# Nanobody variants against a DUF4160 domain-containing protein

The target was a DUF4160 domain-containing protein.

Target sequence: MPQILRIGPYTIYFWSNENNPLEPIHVHIAEGTPSENATKIWITSTGKTLLSNNSSHIPDRILRKIMRIIESNSAAIIEKWINQFGEIRYFC

Starting nanobody and first template, numbered sequentially: EVQLVESGGGLVQPGGSLRLSCAASGFTFSIQIMSWVRQAPGKGLEWVATIVNFGSYIDYVDSVKGRFTISRDNAKKSLYLQMNSLRAEDTAVYYCAKGAVRYDDPDSRGQGTLVTVSS

Here is the predicted structure of the unmutated complex.
């Protein structure tokens, strides 16, 4: 799985696995190793973030901080997604 | 601990209306995408509607568009579903869920509230 960012103990990533159909662009946040049941964040067409779930149970204050960092890096994340999948859709 | 408590279900005639509510606790409601899902007898879960944190984006399954309205009150940590022009096929247990659900299995949902639409 490509690791996109690391923020302290937290890894931000997306799965390179095929989805049928391909989901809108999103990233996961896990403490340490990527897991099946990790926090999921949608990236919007304007480069903002929306919380789908907080399955990694990241404290809310830290989660909001990570979400702002993801927003600041959204252009790079979008580029990596397009390189991986050849297409992109946005949640909204 | 995450808790989601649905209410407002009941028996209603076709063409009638119901308003479902969901009381949320144990997480920061105002930053969480919320959804309604339903399960008809003998069927799997069906996504019904999704609303983002401040309501700037709302989406519905095609079969309820124009009849159902999702809304939220972040101050009261509550999610709502106004259901109008109810049909027999809307009969289901309705669940409040965290997340988009359209793309993911729900990781948290309440016990549900039964809606029965019958002549």
């Amino acid at each position: 799985m490509p690791q996109i960012l690391r923020i302290g103990p937290y890894t931000i990533y997306f799965w390179s696995n095929e989805n049928n159909p391909l989901e809108p662009i999103h990233v996961h946040i896990a403490e340490g190793t990527p897991s099946e049941n990790a926090t999921k964040i949608w990236i919007t067409s304007t480069g903002k973030t929306l919380l789908s779930n907080n399955s990694s149970h990241i404290p809310d204050r830290i989660l909001r901080k990570i979400m702002r960092i993801i927003e600041s890096n959204s252009a790079a994340i979008i580029e990596k997604w397009i390189n991986q999948f050849g297409e992109i859709r946005y949640f909204c | 601990e995450v808790q989601l408590v649905e209410s407002g279900g009941g028996l209603v005639q076709p063409g009638g209306s119901l308003r479902l509510s969901c009381a949320a606790s144990g997480f920061t409601f105002s930053i969480q995408i919320m959804s309604w899902v339903r399960q008809a007898p003998g069927k799997g879960l069906e996504w019904v509607a999704t609303i983002v944190n401040f309501g700037s984006y709302i989406d519905y399954v095609d079969s309820v568009k124009g009849r159902f309205t999702i809304s939220r009150d972040n101050a009261k940590k509550s999610l709502y579903l106004q259901m109008n022009s109810l049909r027999a096929e809307d009969t289901a247990v309705y669940y409040c869920a965290k997340g988009a659900v359209r793309y993911d299995d729900p990781d948290s949902r309440g016990q549900g509230t039964l809606v029965t639409v019958s002549s």

All structures and binding effects were computed rather than measured, and may be mistaken.

## D104W

D104W replaced a CDR3 aspartate that formed a salt bridge with target Lys40 and lay near the like-charged target Glu23. In this binder, the mutation was predicted to reduce binding sharply. No reliable pose emerged. Losing the salt bridge and adding bulk probably outweighed any relief from repulsion.

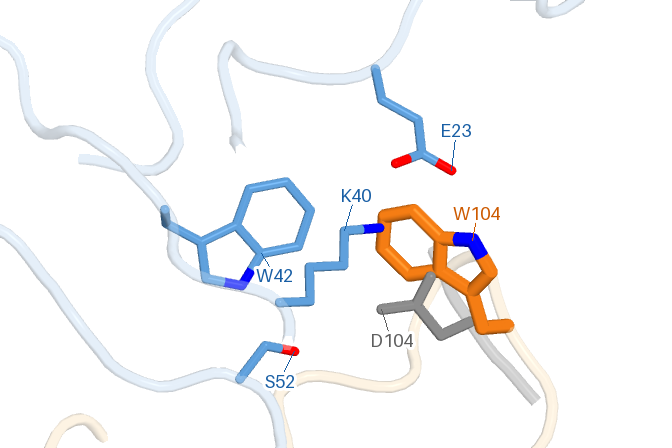
D104W overlaid on the template's pose, with the old side chain gray, the new one orange, and target Glu23, Lys40, Trp42 and Ser52 blue. Only one of the repeated predictions is pictured each time, with dashes for its possible hydrogen bonds; the text goes by what most predictions agree on, which may be fewer bonds.

## G99Q

G99Q added a side chain in CDR3, where Gly99 grazed target Ser52. Predicted target engagement fell far below the template's. The variant could not be placed with confidence, perhaps because glutamine lacked room or the loop needed glycine's backbone freedom.

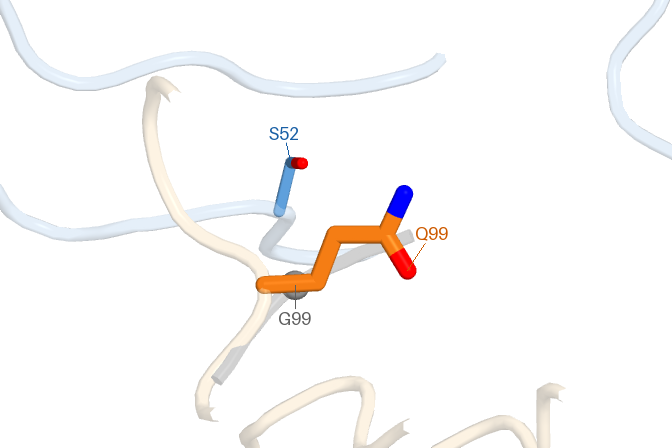
G99Q overlaid on the template's pose, beside target Ser52.

## I31M

I31M changed a CDR1 isoleucine that rested against target Leu51. In silico, it raised affinity for the target. Met31 packed instead against Asp60, Leu63 and Arg64 on a target helix, which its longer, unbranched side chain probably reached more easily. This variant became the template.

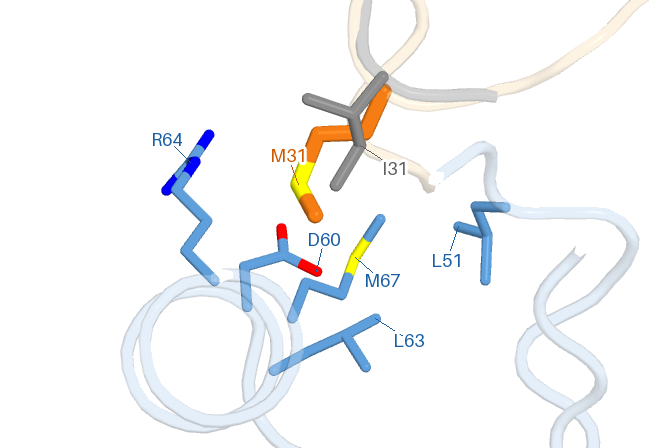
I31M with target Leu51, Asp60, Leu63, Arg64 and Met67.

## Y103L

Y103L removed a CDR3 ring nestled among target Glu23, Pro24, Trp42 and Phe91. The mutation was predicted to weaken binding greatly, and it left no dependable pose. Leucine is hydrophobic, but probably could not replace a broad ring against proline and aromatic side chains.

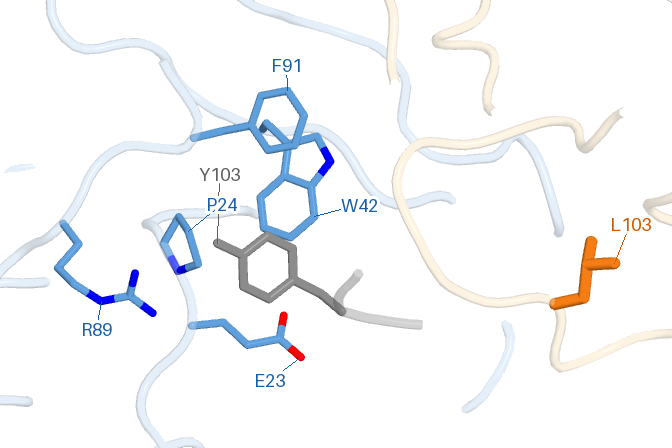
Y103L overlaid on the template's pose, with target Glu23, Pro24, Trp42 and Phe91.

## N53L

N53L altered a CDR2 asparagine in marginal contact with target Leu50. Modelled engagement was much reduced relative to the template, and the pose became uncertain. So slight a contact did not explain the loss, though asparagine may have supported the loop's shape.

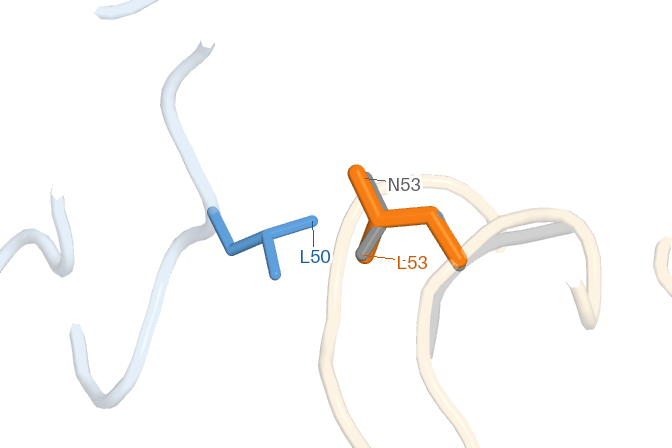
N53L overlaid on the template's pose, beside target Leu50.

## T50D and Y57H

T50D and Y57H came together in CDR2, where Thr50 grazed target Phe91 and Tyr57 lay against target Phe91 and Cys92. In silico, the pair increased affinity. Asp50 still only brushed target Phe91, while His57 kept just the packing with target Cys92. Elsewhere, binder Met31 added contact with target Leu51, and binder Tyr103 gained a hydrogen bond to target Arg89. The nanobody may have seated better, but neither mutation could be credited alone. Both entered the template.

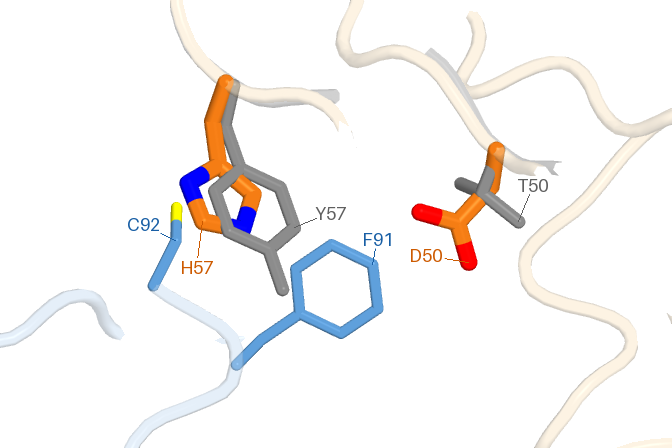
T50D and Y57H with target Phe91 and Cys92.

## V52W

V52W enlarged a CDR2 valine that sat against target Leu50 and Phe91. In this binder, it was expected to cut binding severely. No convincing complex formed, suggesting that this hydrophobic patch accommodated a compact side chain but not an indole.

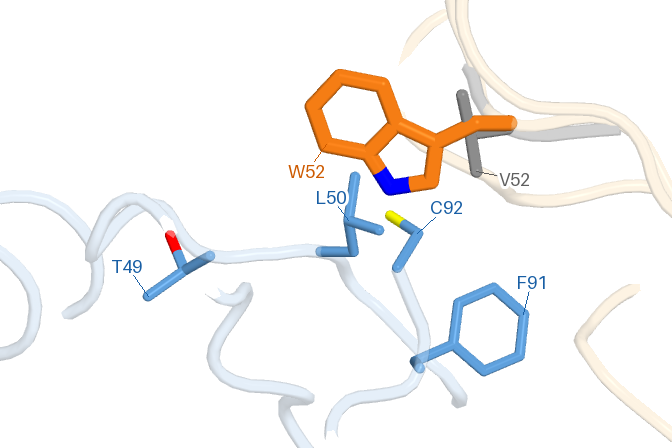
V52W overlaid on the template's pose, with target Thr49, Leu50, Phe91 and Cys92.

## G99L and A100E

G99L and A100E changed CDR3 neighbours: Gly99 skimmed target Ser52, and Ala100 packed against target Trp42 and Phe91. Their computed effect on engagement was a large drop from the template, with no trustworthy pose. Crowding from leucine, a charge against the aromatic patch, or both could have been responsible.

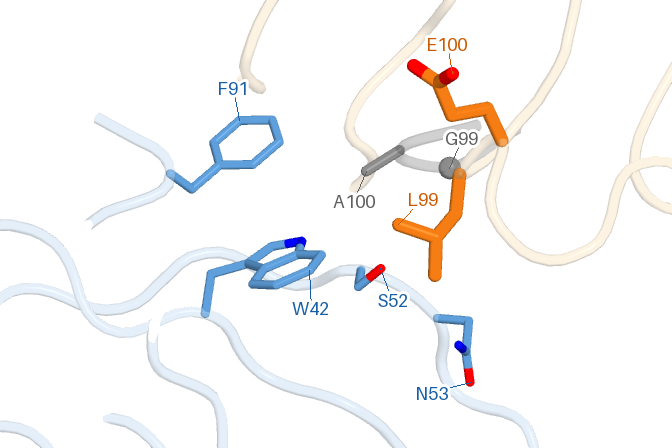
G99L and A100E overlaid on the template's pose, with target Trp42, Ser52, Asn53 and Phe91.

## D50F

D50F put a ring in CDR2, where Asp50 lightly touched target Phe91. In silico, it lowered affinity substantially. Phe50 did pack against target Phe91, but binder Ala100 lost its contact with target Trp42. The added bulk may have made one contact at the cost of displacing CDR3.

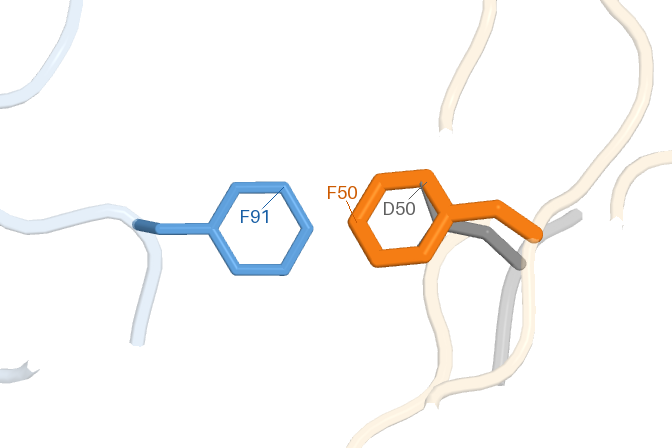
D50F beside target Phe91.

## Y103P

Y103P replaced the CDR3 tyrosine that contacted target Glu23, Pro24, Trp42 and Phe91 and hydrogen-bonded to target Arg89. The mutation was predicted to reduce binding drastically. The pose was unresolved, probably because proline removed the aromatic ring and hydroxyl while constraining the backbone.

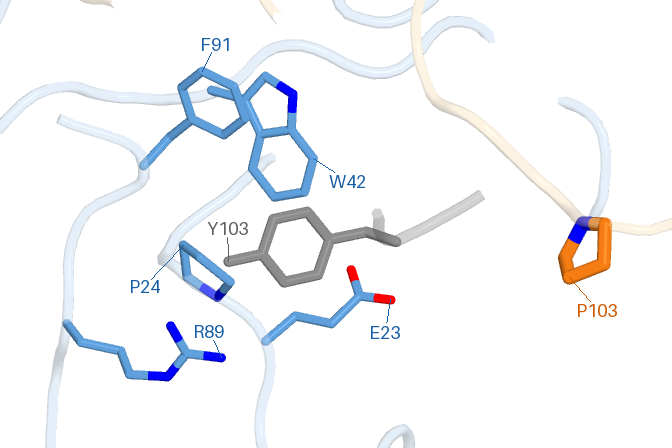
Y103P overlaid on the template's pose, with target Glu23, Pro24, Trp42, Arg89 and Phe91.

## R102G

R102G stripped the side chain from a CDR3 arginine that only brushed target Phe91. Predicted engagement was far poorer than the template's, and no reliable placement was found. That light contact offered little explanation, but glycine may have loosened the loop carrying binder Ala100 and Tyr103.

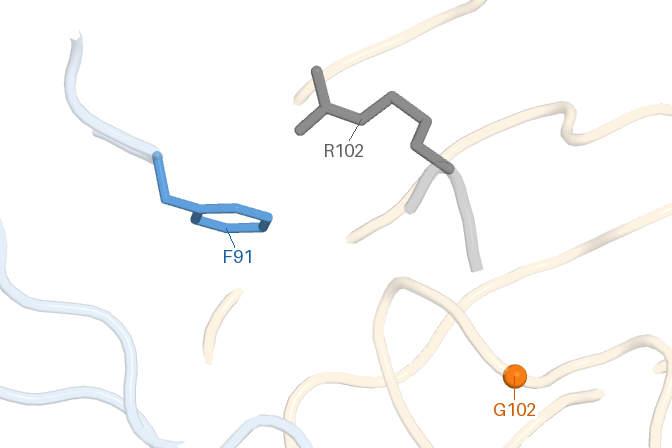
R102G overlaid on the template's pose, beside target Phe91.

## M31G

M31G removed the CDR1 side chain spanning target Leu51, Asp60, Leu63 and Arg64. In silico, affinity declined. Gly31 retained only a glancing contact with target Leu51, supporting the inference that methionine helped by reaching the helix.

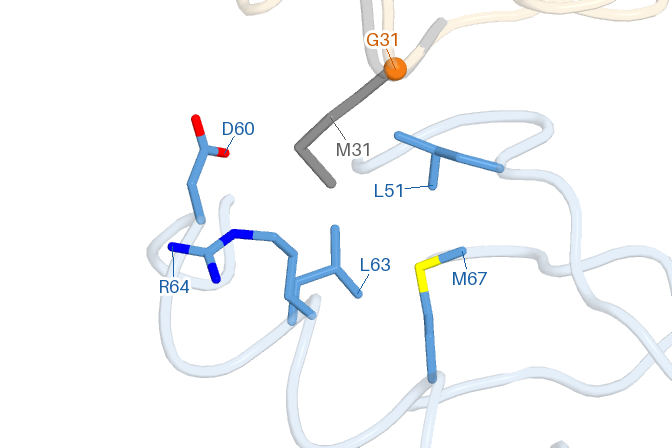
M31G with target Leu51, Asp60, Leu63, Arg64 and Met67.

## A100Q and R102L

A100Q and R102L altered CDR3, where Ala100 rested on target Trp42 and Phe91, and Arg102 grazed the latter. In this binder, the pair was predicted to impair binding heavily. No clear pose resulted. Glutamine may have been too large for alanine's space, although its effect could not be separated from the loss of arginine.

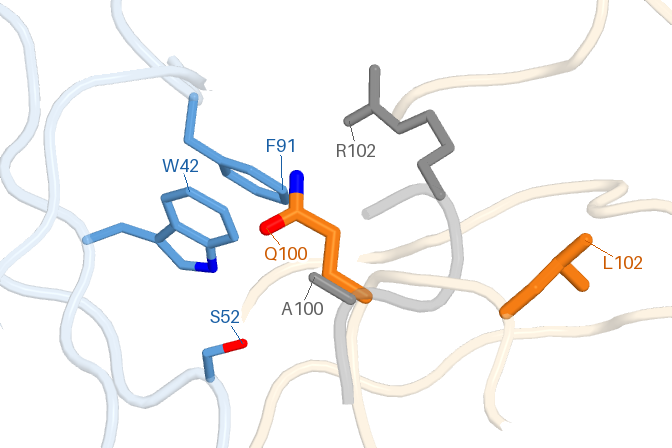
A100Q and R102L overlaid on the template's pose, with target Trp42, Ser52 and Phe91.

## F54D

F54D replaced a CDR2 phenylalanine that had no consistent contact with the target. Predicted engagement improved relative to the template. Asp54 made no lasting contact either, and binder Tyr103 lost its hydrogen bond to target Arg89, so the contacts did not explain the gain. Aspartate may simply have suited a position facing water. The mutation was carried into the template.

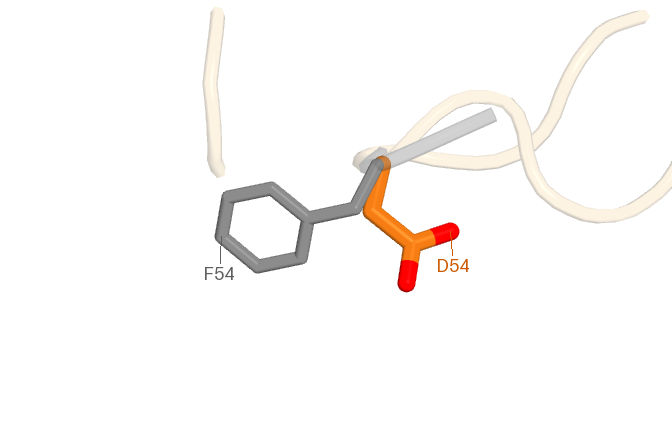
F54D, with no target residue near enough to be drawn.

## H57M and Y103R

H57M changed the CDR2 histidine lying against target Cys92, while Y103R replaced the CDR3 ring among target Glu23, Pro24, Trp42 and Phe91. In silico, affinity fell steeply. The nanobody adopted a different pose, with Met57 against target Arg61, Arg64 and Lys65, and Arg103 without a stable partner. Losing the tyrosine plausibly undid the original pose, though H57M may have contributed.

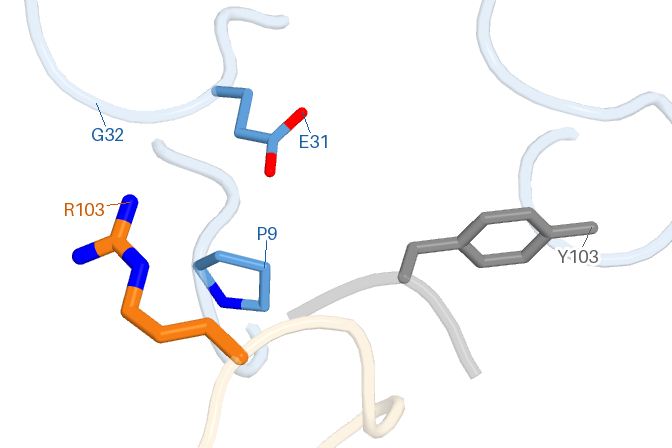
Y103R with the template overlaid on the variant's pose, near target Pro9, Glu31 and Gly32.

## G99Q on the updated template

G99Q was tried again, with Gly99 in CDR3 still just reaching target Ser52. In this binder too, it was predicted to reduce binding sharply. The pose was again uncertain, suggesting that the intervening CDR1 and CDR2 mutations had not eased the constraint here.

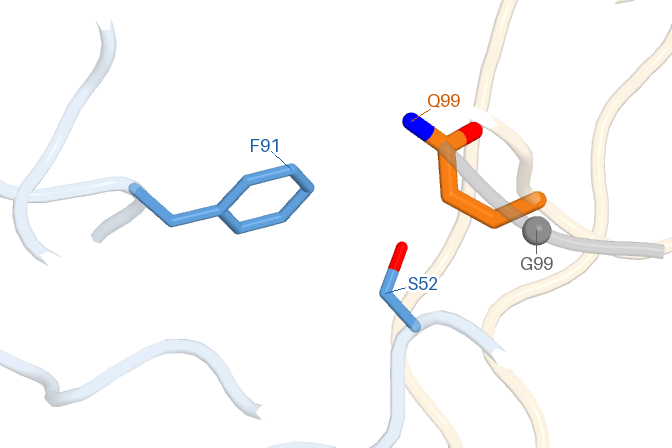
G99Q overlaid on the template's pose, with target Ser52 and Phe91.

## N53F and D104Y

N53F replaced the CDR2 asparagine skimming target Leu50, and D104Y the CDR3 aspartate paired with target Lys40. Computed engagement dropped far below the template's. Phe53 packed against target Leu50 and binder Thr28 gained packing with target Asp60, but Tyr104 held no persistent contact. The lost salt bridge may have outweighed the new packing, though neither mutation was tested alone.

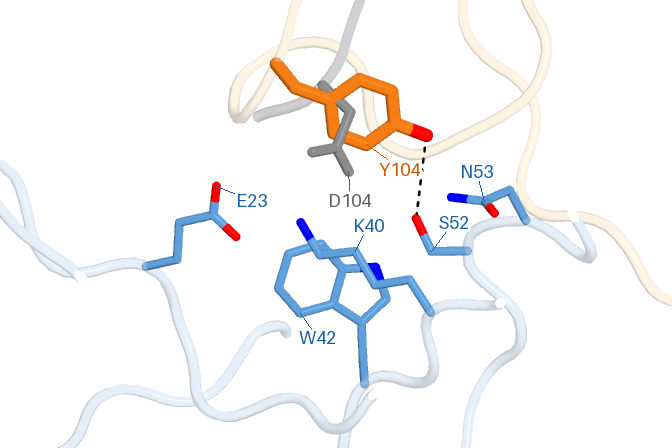
D104Y with target Glu23, Lys40, Trp42, Ser52 and Asn53.

## M31W and Y103I

M31W enlarged the CDR1 residue touching target Leu51, Asp60, Leu63 and Arg64, while Y103I replaced the CDR3 tyrosine against target Glu23, Pro24, Trp42 and Phe91. In silico, the pair greatly lowered affinity. No dependable complex emerged. This matched the other replacements of Tyr103 and left the effect of Trp31 unknown.

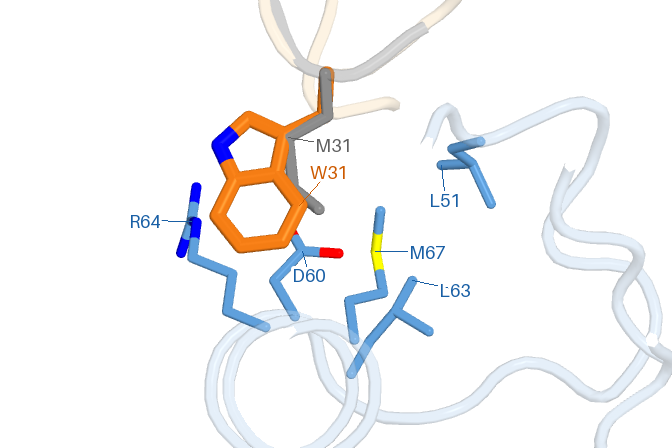
M31W overlaid on the template's pose, with target Leu51, Asp60, Leu63 and Arg64.

## The resulting design

The best design overall carried I31M, T50D, F54D and Y57H. It had a confidently modelled interface and was predicted to bind far better than the starting nanobody.

Final sequence: EVQLVESGGGLVQPGGSLRLSCAASGFTFSMQIMSWVRQAPGKGLEWVADIVNDGSHIDYVDSVKGRFTISRDNAKKSLYLQMNSLRAEDTAVYYCAKGAVRYDDPDSRGQGTLVTVSS

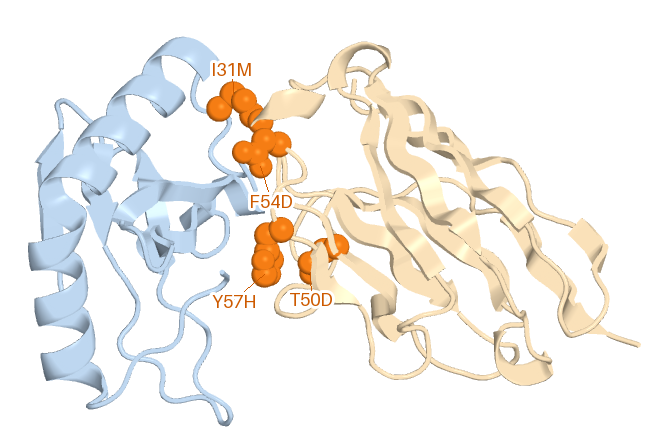
The final complex, with the target pale blue, the binder pale orange and the side chains changed by I31M, T50D, F54D and Y57H as orange spheres.

## What the predictions favored

In CDR3, the predictions favored a small Ala100 and an aromatic Tyr103 against target Trp42 and Phe91, with an acidic Asp104 opposite target Lys40. Glycine was preferred to glutamine at binder position 99. Arginine was preferred to glycine at 102, and it packed against target Phe91 in the final model.

In CDR1, they favored a long, flexible, hydrophobic Met31 reaching the target helix. Three unvaried binder residues also carried the interface. Thr28 hydrogen-bonded to target Asp60, and Gln32 to the backbone of target Ser52. Ile33 packed against target Leu50, Leu51 and Phe91 and shared a backbone hydrogen bond with that Leu51.

In CDR2, they favored a compact hydrophobic Val52 against target Leu50 and Phe91, asparagine at 53, aspartate at the non-contacting position 54, and Asp50 with His57 as a pair.

The predictions argued against replacing binder Tyr103, giving up the Asp104 salt bridge, or adding bulk at binder positions 50, 52 and 99, and possibly 100. Light contact was no sign that a position was free to change, and extra hydrophobic packing did not improve predicted binding when a CDR3 contact was lost along with it.